Client: The target is nucleoside 2-deoxyribosyltransferase: MQKKIYIAGQFEYADDISSKMRELEKRGFLITHDWTKFESYQDDCVKMGKSAELDIDGVKNAEILICVMTDGEYEYRGTFTEIGCALGLGKKIIIINNNNNRESFCMTNCFYHHPAIIHVDSWEECLKLPCIFK

The starting antibody Fv, numbered sequentially along its heavy (HC) and light (LC) chains, is: VH: QVQLQESGPGLVKPSQTLSLTCTVSAYSNNIFDLWNWIRQHPGKGLEWIGYIIFDGFTRYNPSLKSRVTISRDTSKNQFSLKLSSVTAADTAVYYCARMHVKKTLDSWGQGTTLTVSS VL: DIQMTQSPSSLSASVGDRVTITCRASQNINDKLAWYQQKPGKVPKPLIYSASNLSSGVPSRFSGSGSGTDFTLTISSLQPEDVATYFCHQRGRGTQTFGAGTKLELK

Backbone model:
Amino acid sequence: MQKKIYIAGQFEYADDISSKMRELEKRGFLITHDWTKFESYQDDCVKMGKSAELDIDGVKNAEILICVMTDGEYEYRGTFTEIGCALGLGKKIIIINNNNNRESFCMTNCFYHHPAIIHVDSWEECLKLPCIFK
Amino acid sequence: QVQLQESGPGLVKPSQTLSLTCTVSAYSNNIFDLWNWIRQHPGKGLEWIGYIIFDGFTRYNPSLKSRVTISRDTSKNQFSLKLSSVTAADTAVYYCARMHVKKTLDSWGQGTTLTVSS
Amino acid sequence: DIQMTQSPSSLSASVGDRVTITCRASQNINDKLAWYQQKPGKVPKPLIYSASNLSSGVPSRFSGSGSGTDFTLTISSLQPEDVATYFCHQRGRGTQTFGAGTKLELK
Repeated sequence: MQKKIYIAGQFEYADDISSKMRELEKRGFLITHDWTKFESYQDDCVKMGKSAELDIDGVKNAEILICVMTDGEYEYRGTFTEIGCALGLGKKIIIINNNNNRESFCMTNCFYHHPAIIHVDSWEECLKLPCIFK
Repeated sequence: QVQLQESGPGLVKPSQTLSLTCTVSAYSNNIFDLWNWIRQHPGKGLEWIGYIIFDGFTRYNPSLKSRVTISRDTSKNQFSLKLSSVTAADTAVYYCARMHVKKTLDSWGQGTTLTVSS
Repeated sequence: DIQMTQSPSSLSASVGDRVTITCRASQNINDKLAWYQQKPGKVPKPLIYSASNLSSGVPSRFSGSGSGTDFTLTISSLQPEDVATYFCHQRGRGTQTFGAGTKLELK
């Protein structure tokens, strides 16, 4: 059975996240939705709504949600929406944050601390987790 | 095809706040675009000031962060730069520019010269 | 913050010469380096993105190479219209830094 993964993260890092998706595909995983290739525009509410549908369908279809949350100043509003969806559906959730200090802004969000979430410090550490590594 | 146009005062006195606006011609705010301010000092290279993205998140050059605010008006296809407490060292040509996160700074305004003088 | 050391600061070369310009980042920026050309009185023009990808409309005599910290722009056969100042630009860690520039002149 091919494991199905959704990767969430910051639009600014779309090219880095796209590379991570390609790496997982080469390892035999299915990426449930590649939002890094879906161009949308803020003044196009129809296309923004379609983006939201595709993102949520991607989370619903995944077994594992991986959240790349390595920017200490970013709010991750979309990522936390996807975390909330995954928590409600009982999906496995991994947060990658290579900032171990208390200055990371996303740590001020209470959902970051939900006890069901697996926390790792790096992409490499994420790949070693039993739910990823087989 | 994206066209950017800077507007602002041209001359500002020391200690005042510089305010510049970039008007982006007639179309879309792509969610993967970074909307940058960049300046070029006389006889020197380029210095990145900061950018704003579609959701209002900003990132600034650490050396300028205490004096810089970048904002946008989503209804007017504009984004703006405020630089406080200017000195003669802030005299430069100021550019606005677009970068797609997968590419590079591919659309630049024509630049506007700011002179800080008594 | 990431420092970019660009060399040489200036360079004279003849038409037909192979020209190389280098940039060194103070930290690993993967492939997040671009090259720009700026002619006097003009705005910068992109040449290379993601270290090695040619921007649209750029002649094939331009190429970029490198990853990590060391990067090179190469002009395989210099043409008169290539007289300009060249800048590298990094965005590997969110903030952006330009190299100091290389002024390229004909002989």

Consultant: Every structure and binding effect we discuss is computed rather than measured.

Client: What does HC N30L+F32V+R59W do? Asn30 touches target Glu39 and Tyr41; Phe32 rests against target Phe11, Ala14, Trp35, Thr36 and Glu39; Arg59 forms salt bridges with target Glu12, Asp71 and Glu73.

Consultant: It comes out far behind in the prediction, with no reliable placement on the target. Losing aromatic packing and charge pairing probably hurts, but no single mutation can be blamed.

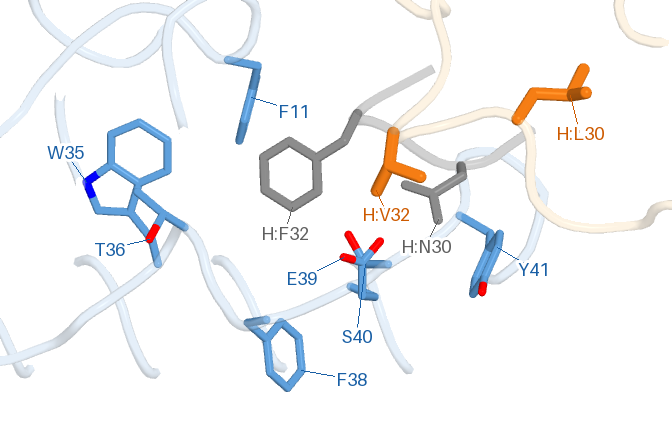
HC F32V+N30L on the earlier pose near target Phe11 and Glu39, with old side chains gray, new ones orange and target residues blue. Here and below, any dashes link polar atoms that lie close in one sampled model; the text counts only contacts that most of the models share.

Client: And HC I31E? Ile31 lies against target Phe11 and Ser40, sharing a backbone hydrogen bond with the latter.

Consultant: That is computed to be strongly unfavorable, and the pose is uncertain. A carboxylate probably pays heavily for shedding water beside target Phe11.

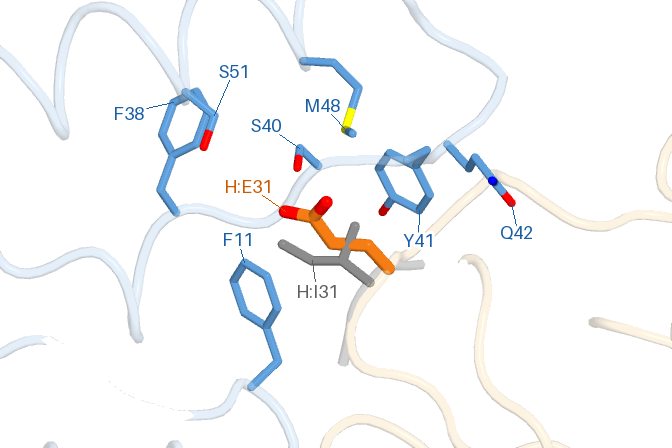
HC I31E on the earlier pose, near target Phe11 and Ser40.

Client: What about HC N30S? Asn30 hydrogen-bonds to target Glu39 and leans on target Tyr41.

Consultant: It comes out ahead in the prediction and becomes the current lead. Serine keeps both contacts and adds packing against target Glu39, so a shorter side chain may fit more comfortably.

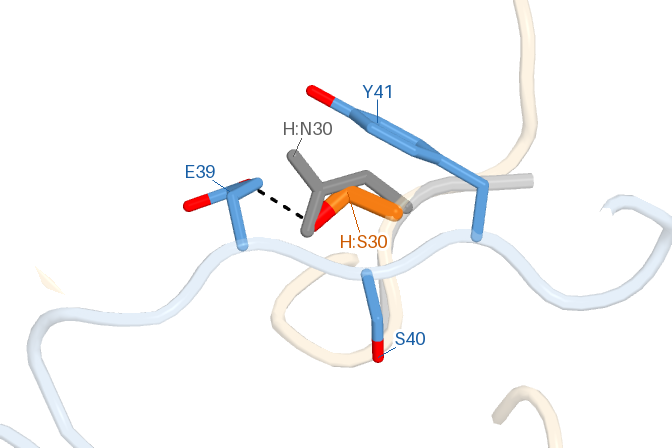
HC N30S beside target Glu39 and Tyr41.

Client: And HC N29S+I31R? Asn29 touches target Gln42, including a backbone hydrogen bond, while Ile31 meets target Phe11 and Ser40.

Consultant: The pair is computed to be favorable and is carried forward. Ser29 loses that bond and only grazes the target. Arg31 keeps isoleucine's contacts and adds hydrogen bonds to the backbone of target Trp35 and Phe38. Arginine offers a nonpolar stem and a hydrogen-donating tip, but this mutant cannot show which mutation helps.

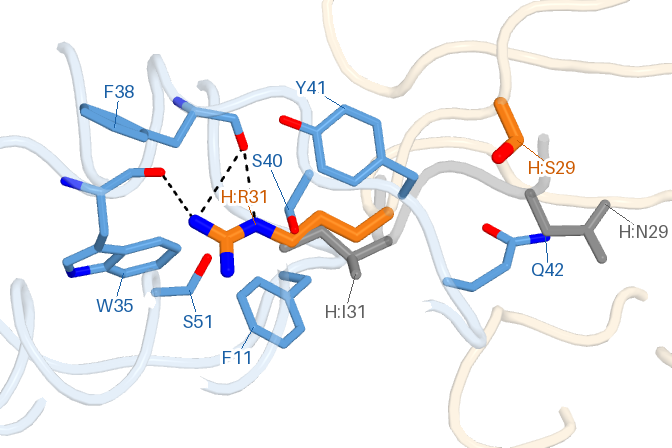
HC N29S+I31R near target Trp35, Phe38 and Gln42.

Client: How does HC Y51K+D55V fare? Tyr51 packs against and hydrogen-bonds to target Glu12; Asp55 hydrogen-bonds to target Tyr74.

Consultant: It falls far behind the current lead in the prediction, without a dependable pose. Valine cannot make aspartate's bond, and lysine may replace the ring poorly despite its complementary charge.

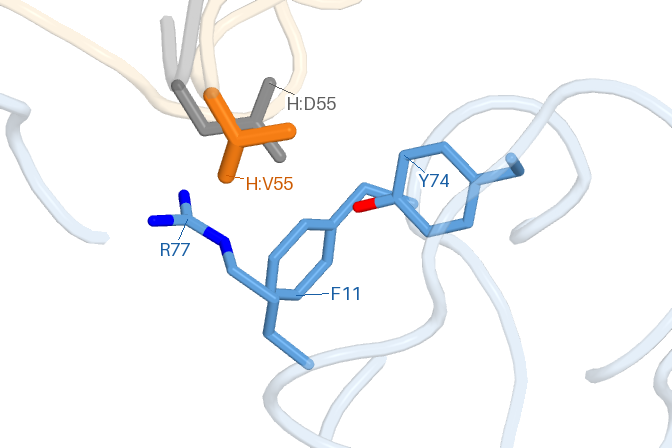
HC D55V on the earlier pose, near target Tyr74.

Client: And HC V101L, where valine sits against target Glu12?

Consultant: It is computed to be unfavorable. Leucine keeps the contact, but HC Phe57 loses its packing against target Glu12, as does HC His100 against target Glu39. The extra bulk may nudge other residues aside.

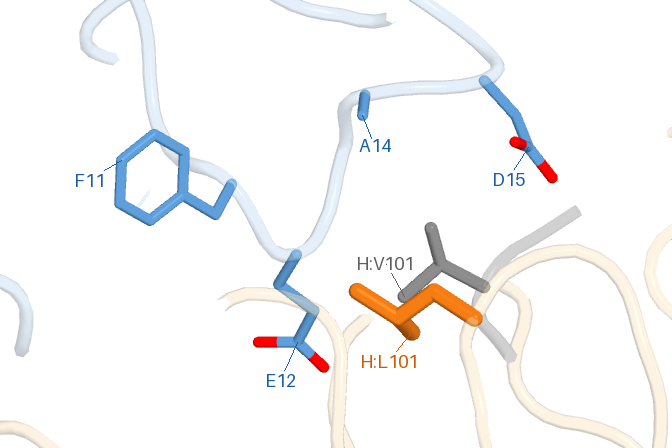
HC V101L beside target Glu12.

Client: What of HC S29Q+S30L+R59K? Ser29 grazes target residues 39–42, Ser30 hydrogen-bonds to target Glu39, and Arg59 pairs with target Glu12, Asp71 and Glu73.

Consultant: This mutant comes out behind in the prediction. Gln29 stays peripheral, Leu30 trades the hydrogen bond for packing, and Lys59 loses the bridge to target Glu12. Lysine may span the acidic cluster less well, though its effect is not isolated.

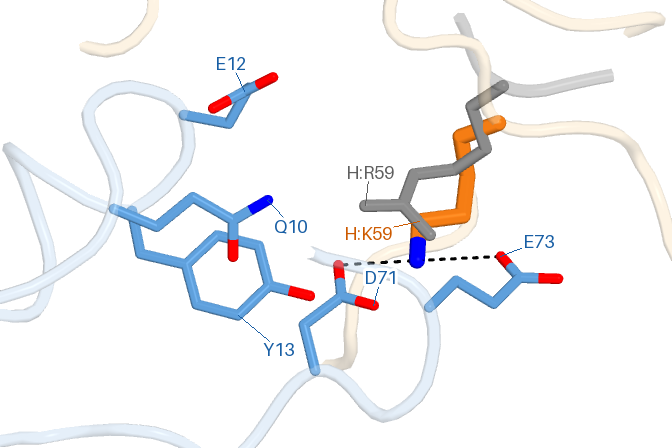
HC R59K near target Glu12, Asp71 and Glu73.

Client: And the reversion HC R31I? Arg31 touches target Phe11 and Ser40 and bonds to the backbone of target Trp35, Phe38 and Ser40.

Consultant: The prediction is about level, so the current lead keeps arginine. Isoleucine retains the target Phe11 contact and Ser40 bond, while HC Ser28 and Ser29 gain bonds to target Asp43 and Gln42, perhaps compensating. This suggests N29S contributes to the earlier gain.

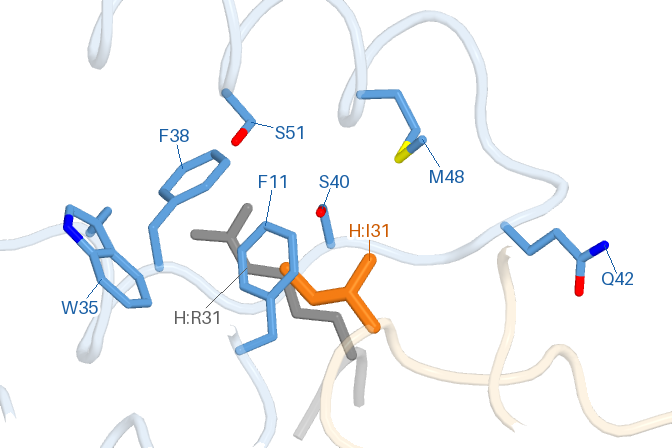
HC R31I near target Phe11, Trp35 and Phe38.

Client: What about HC R31D, starting from those same arginine contacts?

Consultant: It is computed to be highly unfavorable, with no trustworthy pose. As with glutamate, negative charge probably suits neither the aromatic rings nor the backbone carbonyls here.

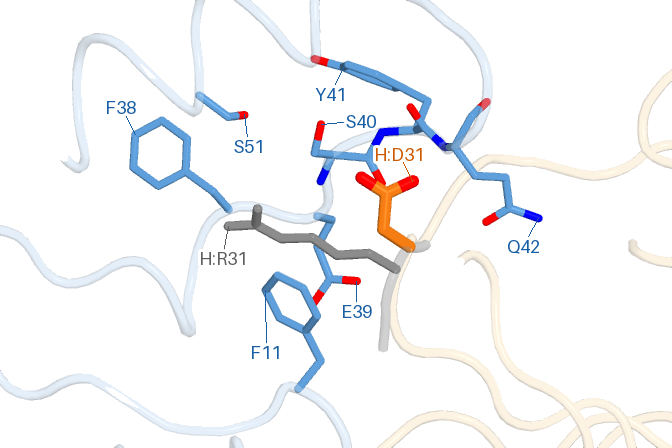
HC R31D on the earlier pose, near target Phe11 and Phe38.

Client: And HC S30H+R31L+V101R? Ser30 bonds to target Glu39, Arg31 meets target Phe11 and nearby backbone, and Val101 touches target Glu12.

Consultant: The prediction puts it far behind and leaves its placement unresolved. Crowding at HC 30 or 101 is plausible, but there are no contacts to confirm it.

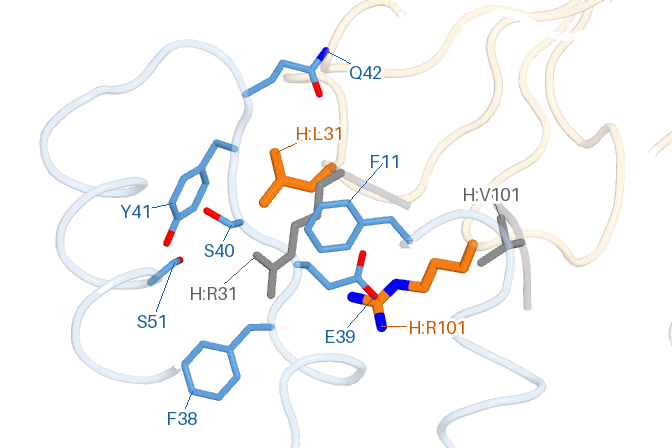
HC R31L+V101R on the earlier pose, with target Phe11 and Ser40.

Client: How about HC S30Y+K102E? Ser30 bonds to target Glu39; Lys102 touches target Asp15 and bonds to the backbone of target Thr36.

Consultant: It is computed to be very unfavorable. Tyr30 rests on target Glu39 without the hydrogen bond, and Glu102 makes no lasting contact. Repulsion from target Asp15 and tyrosine's bulk may both contribute.

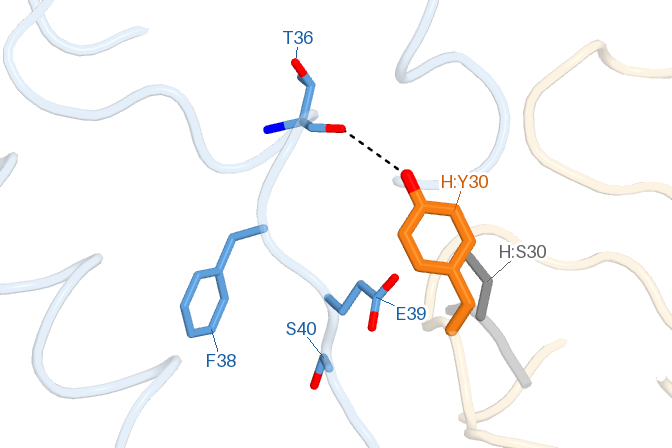
HC S30Y beside target Glu39.

Client: And HC F54L+F57E? Phe54 contacts target Phe11 and Gln42; Phe57 contacts target Glu12, Glu73 and Tyr74.

Consultant: It comes out far behind in the prediction. Leu54 loses target Phe11. Glu57 keeps target Tyr74 and gains a salt bridge to target Arg77, but sits near target Glu75. Lost packing and repulsion probably outweigh the new bridge.

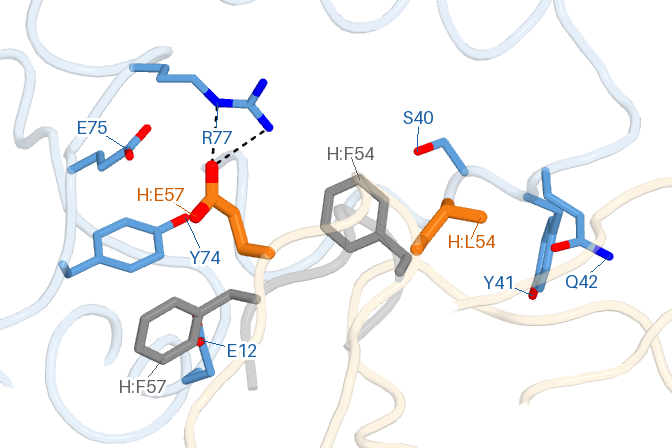
HC F54L+F57E near target Gln42, Glu75 and Arg77.

Client: What does LC G94K do? Gly94 only brushes target Tyr13.

Consultant: It is computed to be roughly neutral and is not kept. Lysine merely skims target Tyr13 and Asp71, apparently too loosely for its charge to help.

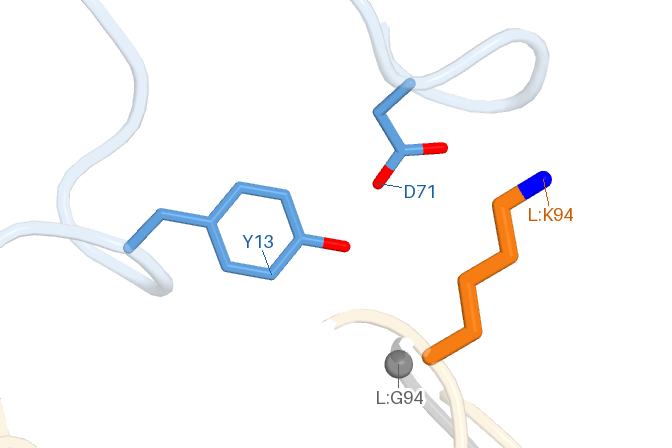
LC G94K near target Tyr13 and Asp71.

Client: And HC S30G+F57L+K102H? Ser30 bonds to target Glu39; Phe57 covers target Glu12, Glu73 and Tyr74; Lys102 meets target Asp15 and Thr36.

Consultant: This mutant comes out ahead in the prediction and becomes the current lead. Gly30 gives up the hydrogen bond, and Leu57 keeps only target Tyr74. His102 preserves the backbone bond to target Thr36 while nestling against target Ala14, Asp15 and Thr36. HC Ser28 and Ser29 gain bonds to target Asp43 and Gln42. Histidine's broader packing or glycine's flexibility may help, but their effects cannot be separated.

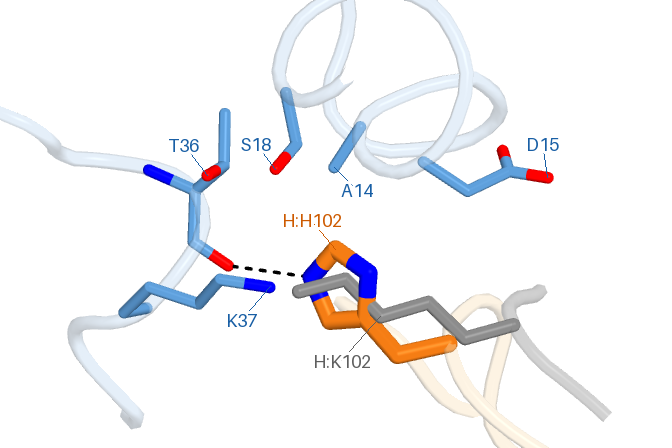
HC K102H beside target Ala14, Asp15 and Thr36.

Client: Which design is best overall?

Consultant: The one carrying HC N29S+N30G+I31R+F57L+K102H, far ahead of the start in the prediction and with a confidently modelled interface: VH: QVQLQESGPGLVKPSQTLSLTCTVSAYSSGRFDLWNWIRQHPGKGLEWIGYIIFDGLTRYNPSLKSRVTISRDTSKNQFSLKLSSVTAADTAVYYCARMHVHKTLDSWGQGTTLTVSS VL: DIQMTQSPSSLSASVGDRVTITCRASQNINDKLAWYQQKPGKVPKPLIYSASNLSSGVPSRFSGSGSGTDFTLTISSLQPEDVATYFCHQRGRGTQTFGAGTKLELK

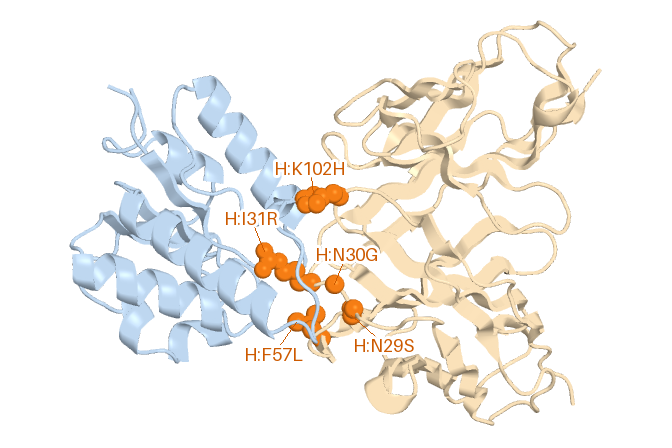
The final complex, target pale blue and binder pale orange, with side chains that differ from the start as orange spheres.

Client: So what does this target want from a binder?

Consultant: The predictions favor small residues at HC 29 and 30, along the target's 39–43 loop, and arginine or isoleucine at HC 31 against target Phe11. Valine is preferred to leucine at HC 101.

Less certainly, since the evidence comes from combined mutations, they favor phenylalanines at HC 32 and 54 around target Phe11, HC Tyr51 and Arg59 at target Glu12, a hydrophobic HC 57 on target Tyr74, and histidine or lysine at HC 102 bonding to target Thr36. LC Lys32 and Arg91 pair with target Asp15 in the model, but are untested.

Avoid acidic residues at HC 31, and probably at HC 57 and 102, as well as bulk at HC 30.